# Mutating an antibody against an XRE family regulator

The target is an XRE family transcriptional regulator from Oceanospirillales, possibly just one domain of it.

Target sequence: MDSLSKRFGRRVKEVRCSLNITQEQLADMADIDRGHMGHIERGTKCPSLNKVEQIAKALNVQEHMLMRD

Starting antibody Fv, with each chain numbered sequentially: VH: QVQLPESGPRLVKPSETLSLTCSVSGESISNGDYQWTWIRQHPGKGLEWIGNILSSGFTFYSPSLKTRLTISIDTSKNQFYLRLNSATAADTAVYYCARDRLLDDDPDNATYDMDVWGQGTTVTVSS VL: DIVMTQSPLSLPVTPGEPASISCRSSQSLLSENGRNFLDWYLQKPGQSPQLLIYLASNRASGVPDRFSGSGSGTYFTLKISRVEAEDVGVYYCMQHLGQPYTFGQGTKVEIK

Folding the sequences together gives this model.
């Protein structure tokens, strides 16, 4: 099964694409380095709980929704 | 080949819940390249986006309907649903479900368009 | 909400002649990545809508090349170079830059 990091990254990409938000825009909105945002979406780096909160706030969704299967 | 028939009661009484089903065939509703949308068309008026649901269960609702609206998905039945509480005559419309296809020609800027629509079902809200 | 305004609302046409429909948005549909989030749909009589043009200028699969879309920002045009009888119906523009996604009022194209 996918790790939590990979699941989170996939859900982030799904939500931002539905909102027509680019990866760069999301990184800026969440105050996250653009390169780091790419790693988070690909699931190659585990985001801190603070970064999870920043991304969820930027997307205007609850954190737990970005961690569902 | 993909089909999205809508079904449900055609007559709904005021204050009751409008409930519709979209049955997806020819494609898995769990496919991550797609999201699923409800649209309605009012008599003598144009089209109105109601909301959508992603394969993951995320929903996005029209703000004007959000307080009354629930969209849900059942992957085991390959169906997604519309529930609109407290129906009024203003909810009389033809209701469509649609498939939104991922346009991933620029992976960092992917978006969706509604490439397949159901045939529509007319719902009348009247006493 | 982004308001979409189509013109004309009714367009009688003669087969073989060109037709043009305009769509104006209350705010720019041009994203910072250079895309215009504007689609065109055709609803033929008795049918559900079908996608014609996506992202302002791209023809959907199976759409004849007599259909073309152009424009940017707040003003967009759908053109039919030579109208055929099968082109009758109601044409809608739709923005999907921001939720709620919104449609123009529709332009009814019919043979005169």
């Amino acid at each position: 099964m996918d790790s939590l990091s990979k699941r989170f990254g996939r859900r982030v990409k799904e939500v931002r694409c539905s909102l027509n938000i680019t990866q760069e825009q999301l990184a800026d909105m969440a105050d996250i380095d653009r390169g780091h945002m790419g790693h988070i979406e690909r699931g190659t780096k585990c985001p801190s709980l603070n970064k999870v909160e920043q991304i969820a706030k930027a997307l205007n969704v609850q954190e737990h929704m970005l961690m569902r299967d | 080949q993909v089909q999205l028939p809508e079904s449900g009661p055609r007559l709904v009484k005021p204050s009751e819940t409008l409930s519709l089903t979209c049955s997806v065939s020819g494609e898995s509703i769990s496919n991550g390249d797609y999201q699923w949308t409800w649209i309605r068309q009012h008599p003598g008026k144009g089209l109105e986006w109601i909301g959508n649901i992603l394969s993951s269960g995320f929903t996005f609702y029209s703000p004007s309907l959000k307080t009354r609206l629930t969209i849900s998905i059942d992957t085991s039945k390959n169906q997604f649903y519309l529930r609109l509480n407290s129906a009024t005559a203003a909810d009389t419309a033809v209701y469509y479900c649609a498939r939104d296809r991922l346009l991933d020609d620029d992976p960092d800027n992917a978006t969706y368009d509604m490439d397949v629509w159901g045939q529509g079902t007319t719902v009348t809200v009247s006493s | 909400d982004i308001v979409m305004t189509q013109s004309p609302l009714s367009l009688p046409v003669t087969p073989g002649e060109p037709a043009s429909i305009s769509c104006r948005s209350s705010q720019s549909l041009l994203s910072e990545n250079g895309r215009n989030f504007l689609d065109w749909y055709l609803q033929k009589p008795g049918q559900s809508p079908q996608l014609l043009i996506y992202l302002a200028s791209n023809r959907a699969s199976g759409v004849p090349d007599r259909f073309s879309g152009s424009g940017s920002g707040t003003y967009f045009t759908l053109k039919i170079s030579r109208v055929e009888a099968e082109d009758v119906g109601v044409y809608y523009c739709m923005q999907h830059l921001g939720q709620p996604y919104t449609f123009g009022q529709g332009t009814k194209v019919e043979i005169k």

Nothing here is measured in a lab: all structures and effects on binding are computed predictions.

## 1. Heavy-chain 58 and 103

Q: What happens when heavy-chain Phe58 goes to Ile in CDR-H2 and Leu103 to Trp in CDR-H3? The starting antibody has no reliable pose, so neither has contacts to report.

A: The mutant ranks better and becomes the parent sequence. Ile58 packs against target Val15 and Met65, while Trp103 finds no consistent partner. A compact, branched side chain plausibly suits that hydrophobic patch, though the two mutations are not tested apart.

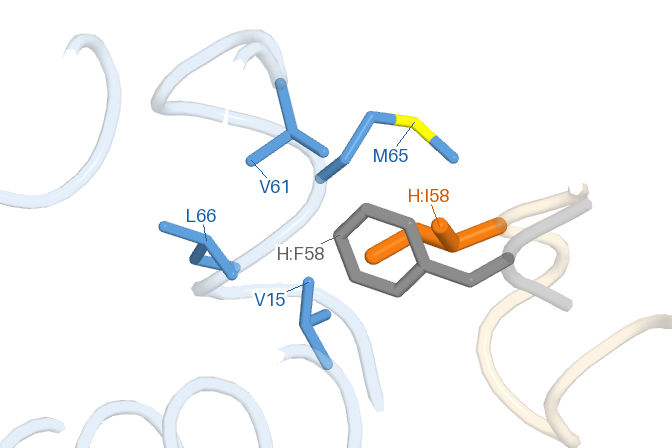
Heavy-chain Phe58 to Ile by target Val15, Val61, Met65 and Leu66, with the old side chain gray, the new one orange and the target blue. These views use one predicted model apiece and draw its polar contacts as dashes; some don't hold up in repeat predictions, and the text doesn't count them.

## 2. Heavy-chain 32, 107 and 112

Q: How do heavy-chain Gly32 to Ser, Pro107 to Lys and Tyr112 to Glu fare? Gly32, in CDR-H1, grazes target Glu14. In CDR-H3, the Pro107 backbone hydrogen-bonds to target Arg16, and Tyr112 rests on Cys17 and Ser18.

A: Predicted affinity is about the same, so the parent sequence stays. Lys107 and Glu112 lose steady contact, but Ser32 packs against target Arg10 and Glu14, and heavy-chain Asp105 picks up target Thr22 and Gln23. Gains and losses may cancel.

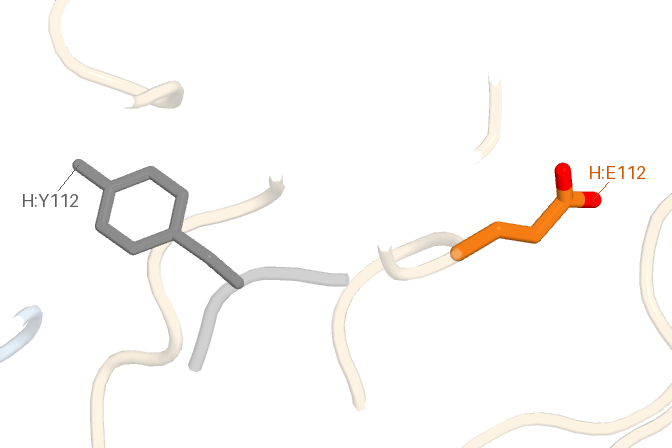
Heavy-chain Tyr112 to Glu in overlaid models, with no target residue near enough to draw.

## 3. Heavy-chain 54, light-chain 33 and 97

Q: What about heavy-chain Leu54 to Gly with light-chain Asn33 to Arg and Leu97 to Phe? Leu54, in CDR-H2, lies against target Glu14 and Val15. Asn33, in CDR-L1, brushes target Thr22, and Leu97, in CDR-L3, brushes Leu19 and Asn20.

A: This mutant ranks worse and is dropped. Arg33 forms a salt bridge with target Glu24 and the Phe97 backbone bonds to Asn20, but Gly54 hardly reaches Glu14. The pose moves, costing heavy-chain Gln35 its hydrogen bond to target Ser18 and heavy-chain Phe60 its contact with Leu19. Removing the leucine side chain probably takes away support against the target helix.

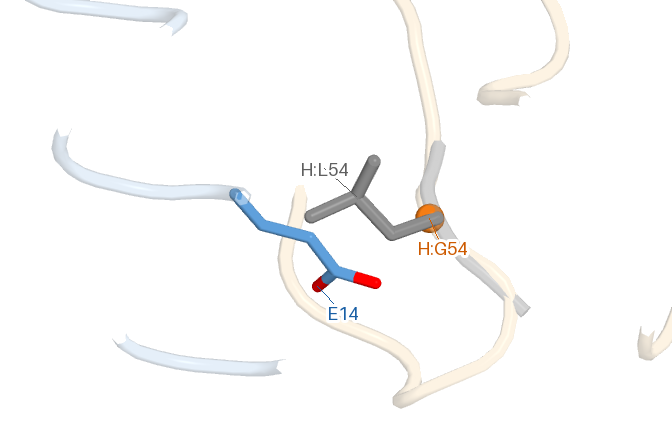
Heavy-chain Leu54 to Gly in overlaid models, beside target Glu14.

## 4. Heavy-chain 100 and 113, light-chain 32

Q: What follows from heavy-chain Asp100 to Asn, heavy-chain Asp113 to Gly and light-chain Glu32 to Ser? Neither CDR-H3 aspartate has a steady target contact, and Glu32, in CDR-L1, only skims target Gln25.

A: Predicted affinity rises, and all three mutations join the parent sequence. Ser32 hydrogen-bonds to target Gln25, while Asn100 and Gly113 remain out of contact. The short hydroxyl side chain may fit better here, but shedding negative charge or reshaping CDR-H3 could also contribute.

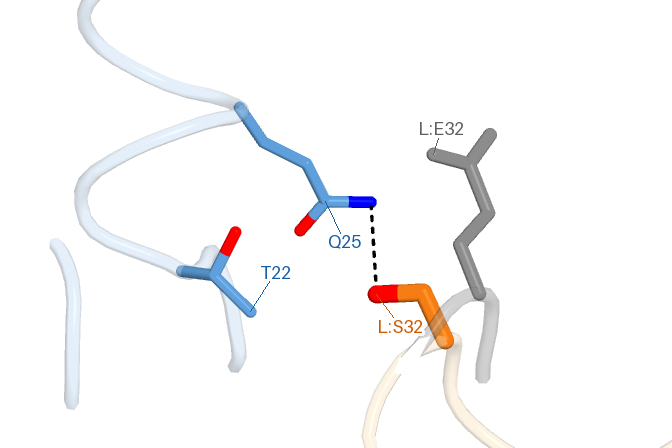
Light-chain Glu32 to Ser near target Thr22 and Gln25.

## 5. Heavy-chain 54 and 60

Q: How does CDR-H2 respond to heavy-chain Leu54 to Met and Phe60 to Asn? Leu54 covers target Glu14 and Val15, and Phe60 covers Ser18 and Leu19.

A: The result is a far poorer predicted binder, and it is discarded. In a shifted pose, Met54 trades target Val15 for Ser18, and Asn60 keeps only Ser18. Heavy-chain Ile58 also leaves target Met65, and heavy-chain Gln35 loses its bond to Ser18. New hydrogen bonds from heavy-chain Ser55 and Ser56 to target Glu14 apparently cannot replace the hydrophobic packing.

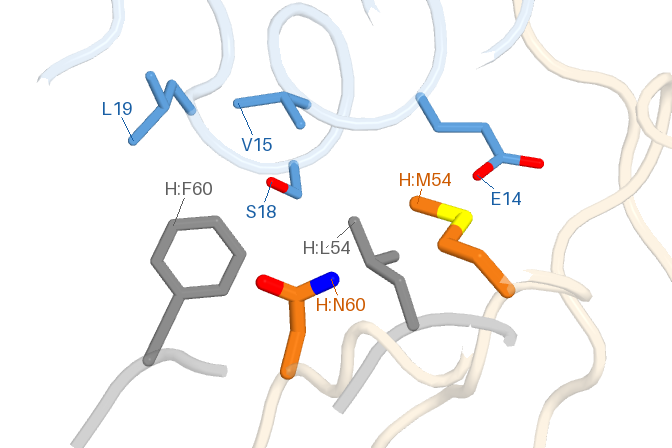
Heavy-chain Leu54 to Met and Phe60 to Asn, with target Glu14, Val15, Ser18 and Leu19.

## 6. Heavy-chain 103, light-chain 33

Q: What do heavy-chain Trp103 to Met and light-chain Asn33 to His do? Trp103 now lightly touches target Cys17, Asn20 and Thr22, and Asn33 grazes Thr22.

A: The pair ranks better and is carried forward. His33 packs against target Thr22, while Met103 only brushes Cys17 and Asn20. The histidine ring may add useful contact, or flexible methionine may be easier to accommodate than tryptophan.

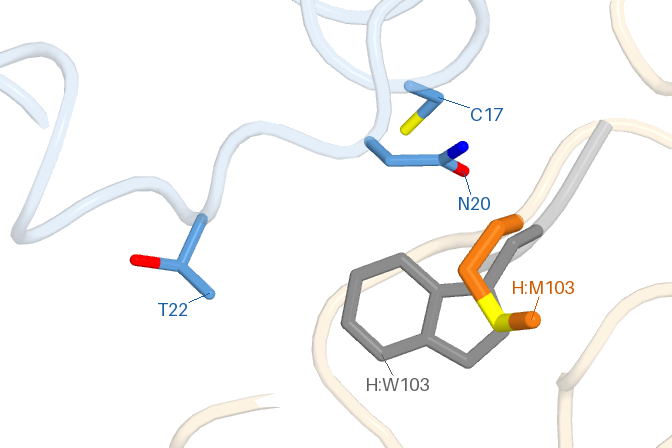
Heavy-chain Trp103 to Met beside target Cys17, Asn20 and Thr22.

## 7. Heavy-chain 52, light-chain 97

Q: What comes of heavy-chain Asn52 to Tyr plus light-chain Leu97 to His? Asn52, in CDR-H2, just reaches target Ser18, and the Leu97 backbone hydrogen-bonds to Asn20.

A: Predicted affinity falls sharply, so neither is kept. No dependable pose remains to inspect. Tyrosine may be too large for the space beside target Ser18, though His97 could share the blame.

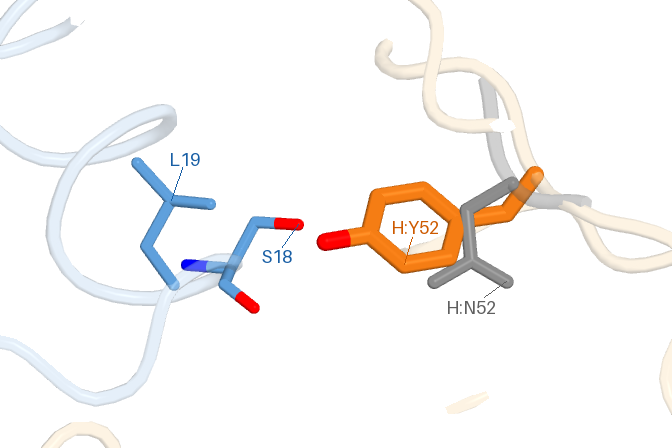
Heavy-chain Asn52 to Tyr in overlaid models, near target Ser18 and Leu19.

## 8. Heavy-chain 32, 103 and 104

Q: Where do heavy-chain Gly32 to Ser, Met103 to Trp and Asp104 to Ser lead? All three old residues touch lightly: Gly32 at target Glu14, Met103 at Cys17 and Asn20, and Asp104, in CDR-H3, at Lys13 and Cys17.

A: The mutant ranks worse, leaving the parent sequence unchanged. Trp103 packs against target Cys17, Ser32 still only grazes Glu14, and Ser104 has no steady contact. Heavy-chain Leu102 loses target Glu14, heavy-chain Ser55 loses its bond to Arg11, and heavy-chain Asp105 sits near the like-charged Glu41. The bulky indole may be nudging the loop out of place.

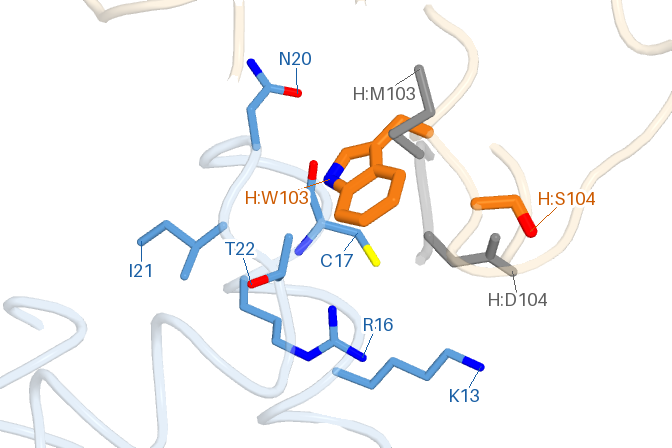
Heavy-chain Met103 to Trp and Asp104 to Ser, with target Lys13, Arg16, Cys17, Asn20, Ile21 and Thr22.

## 9. Heavy-chain 32, 60 and 103

Q: And heavy-chain Gly32 to Ser and Met103 to Trp alongside Phe60 to Tyr? Phe60 rests on target Leu19, while Gly32 skims Glu14 and Met103 skims Cys17 and Asn20.

A: This one ranks far worse and is set aside. The model cannot place it with confidence. Mutant 8 holds a pose with both Ser32 and Trp103, so suspicion falls on Tyr60, whose hydroxyl may fit badly in a hydrophobic contact. That mutant also carries Ser104, however, so the comparison is imperfect.

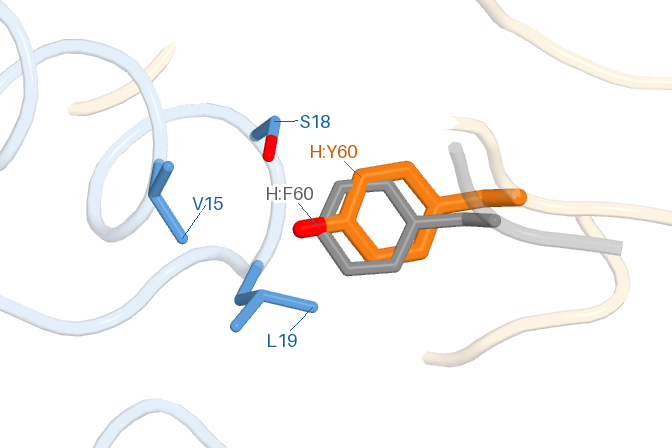
Heavy-chain Phe60 to Tyr near target Val15, Ser18 and Leu19.

## 10. Heavy-chain 58, light-chain 97

Q: What is the effect of heavy-chain Ile58 to Phe and light-chain Leu97 to Phe? Ile58 sits on target Val15 and Met65, and Leu97 bonds through its backbone to Asn20.

A: It makes a much poorer predicted binder, and both mutations are rejected. Yet Phe58 extends its packing to target Val61 and Leu66, Phe97 keeps the backbone bond, and heavy-chain Asp104 gains a salt bridge to target Lys13. Heavy-chain Ser55 does lose target Arg11, but the contacts do not readily explain so large a drop. Touching more of the target need not mean fitting it better.

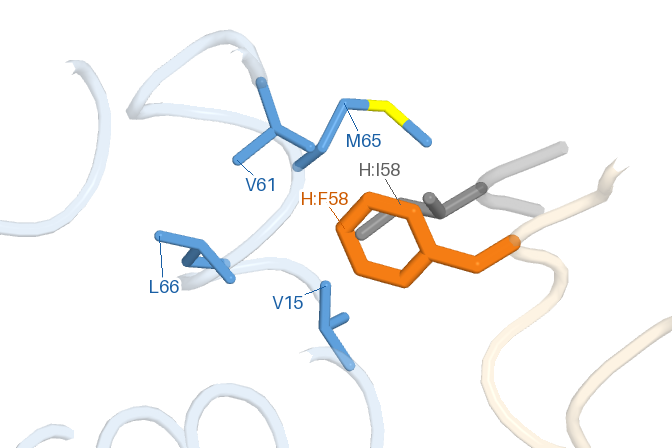
Heavy-chain Ile58 to Phe among target Val15, Val61, Met65 and Leu66.

## 11. Heavy-chain 102 and 105

Q: How does CDR-H3 take heavy-chain Leu102 to Arg and Asp105 to Tyr? Leu102 packs against target Glu14, Cys17 and Ser18. Asp105 forms a salt bridge with target Arg16, lies against Thr22 and Gln23, and bonds to the Gln23 backbone.

A: Predicted affinity falls steeply, and the parent sequence stands. Arg102 gives up the packing for a hydrogen bond to target Asn20, and Tyr105 has no steady contact. Losing a nonpolar anchor and a charge pair together probably accounts for the drop.

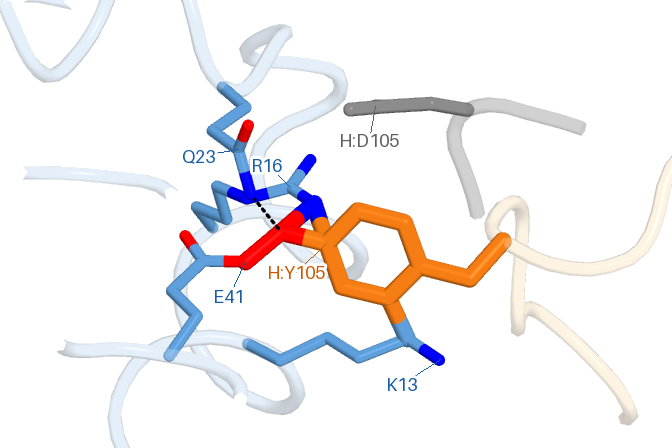
Heavy-chain Asp105 to Tyr in overlaid models, with target Lys13, Arg16, Gln23 and Glu41.

## 12. Heavy-chain 35 and 54

Q: What happens with heavy-chain Gln35 to Ser and Leu54 to Met? Gln35, in CDR-H1, hydrogen-bonds to target Ser18, and Leu54 leans on Glu14 and Val15.

A: The mutant ranks much worse and is not retained. It has no trustworthy pose. Serine is probably too short to reach target Ser18, and methionine may lack the branched shape that suits position 54.

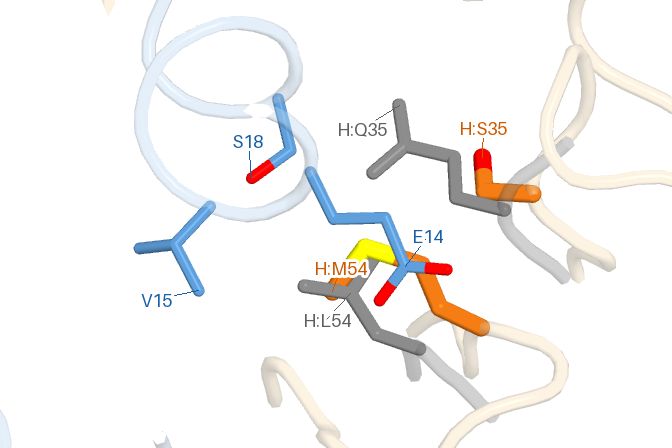
Heavy-chain Leu54 to Met and Gln35 to Ser, with target Glu14, Val15 and Ser18.

## 13. Heavy-chain 32 and 56

Q: What about heavy-chain Gly32 to Gln and Ser56 to Asn? Gly32 grazes target Glu14. Ser56, in CDR-H2, packs against target Arg11 and bonds through its backbone to Arg68.

A: These give a far poorer predicted binder and are left behind. Again there is no reliable pose. Both side chains grow, so crowding near target Arg11 and Glu14 is a plausible cause.

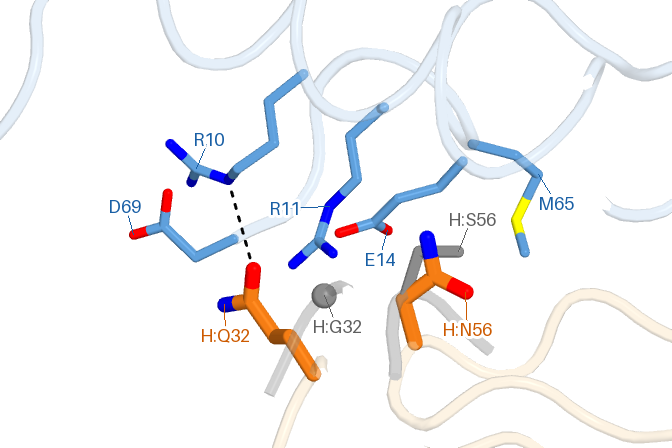
Heavy-chain Ser56 to Asn and Gly32 to Gln, with target Arg10, Arg11, Glu14, Met65 and Asp69.

## 14. Heavy-chain 32 and 104, light-chain 33

Q: How do heavy-chain Gly32 to Ser and Asp104 to Ser fare with light-chain His33 to Asn? Gly32 brushes target Glu14, Asp104 brushes Lys13 and Cys17, and His33 packs against Thr22.

A: Predicted affinity rises, making this the new parent sequence. Heavy-chain Ser32 packs against target Glu14, and light-chain Ser32 regains its bond to Gln25. Ser104 makes no steady contact, Asn33 only skims target Thr22, and heavy-chain Asp105 loses its Thr22 packing and Gln23 backbone bond, so contacts explain the gain only partly. Mutant 8 has the same new serines with Trp103 and His33, suggesting that Met103, Asn33 or both matter.

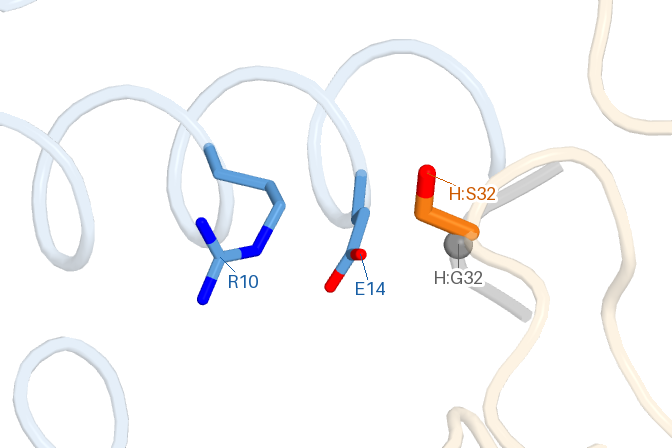
Heavy-chain Gly32 to Ser beside target Arg10 and Glu14.

## 15. Heavy-chain 102, light-chain 32

Q: What do heavy-chain Leu102 to Met and light-chain Ser32 to Arg bring? Leu102 lies across target Glu14, Cys17 and Ser18, and Ser32 hydrogen-bonds to Gln25.

A: The mutant ranks far worse and is dropped. Met102 keeps target Cys17 and Ser18 but loses Glu14, Arg32 rests on Gln25 without the hydrogen bond, and heavy-chain Ser55 loses its bond to target Arg11. Both positions may need a closer fit than these longer, flexible side chains offer.

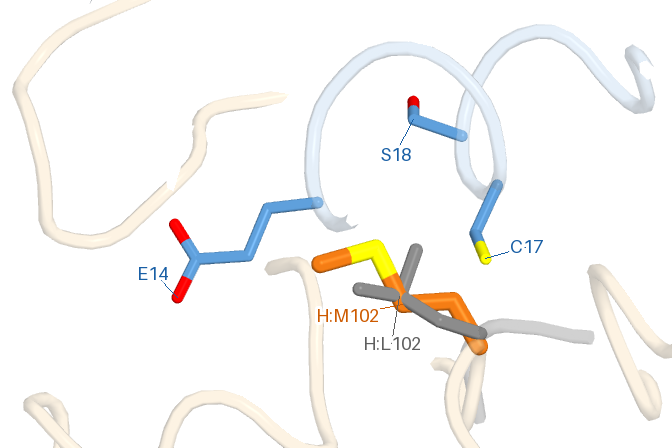
Heavy-chain Leu102 to Met with target Glu14, Cys17 and Ser18.

## What this target wants

Mutant 14 is the best design overall, ranking far better than the start, with a confidently predicted interface. It carries heavy-chain Ser32, Ile58, Asn100, Met103, Ser104 and Gly113, plus light-chain Ser32.

Final sequence: VH: QVQLPESGPRLVKPSETLSLTCSVSGESISNSDYQWTWIRQHPGKGLEWIGNILSSGITFYSPSLKTRLTISIDTSKNQFYLRLNSATAADTAVYYCARNRLMSDDPDNATYGMDVWGQGTTVTVSS VL: DIVMTQSPLSLPVTPGEPASISCRSSQSLLSSNGRNFLDWYLQKPGQSPQLLIYLASNRASGVPDRFSGSGSGTYFTLKISRVEAEDVGVYYCMQHLGQPYTFGQGTKVEIK

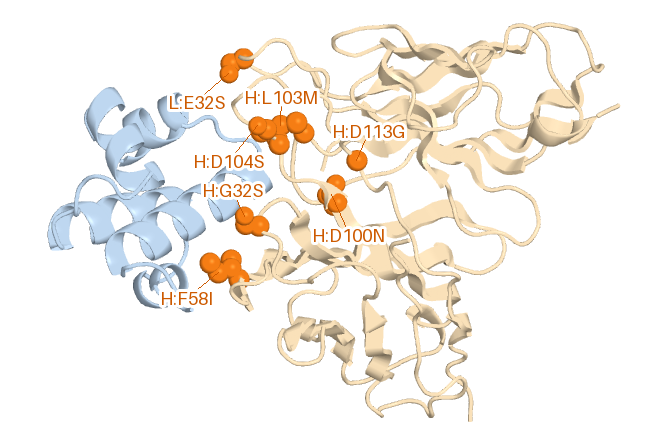
The final complex, with the target pale blue, the antibody pale orange and side chains that differ from the start as orange spheres.

The predictions favor hydrophobic heavy-chain residues along the target helix from Arg10 to Leu19: Leu54 on Glu14 and Val15, Ile58 on Val15 and Met65, Phe60 on Leu19, and Leu102 on Glu14, Cys17 and Ser18.

Around these, they favor well-placed polar groups. Heavy-chain Gln35 bonds to target Ser18 and heavy-chain Asp105 pairs with target Arg16, despite nearby Glu41. Small serines suit heavy-chain 32 by target Glu14, heavy-chain 55 and 56 by Arg11, and light-chain 32 by Gln25. Light-chain Phe37 packs against target Asn20, which also bonds to the backbones of light-chain His96 and Leu97.

The predictions argue against replacing heavy-chain Leu54, Phe60 or Leu102, even with similar residues, against giving up the Gln35 or Asp105 interactions, and against extra bulk at heavy-chain 52, 56 or 58. Every mutant changes several residues at once, so these preferences are inferences from combinations.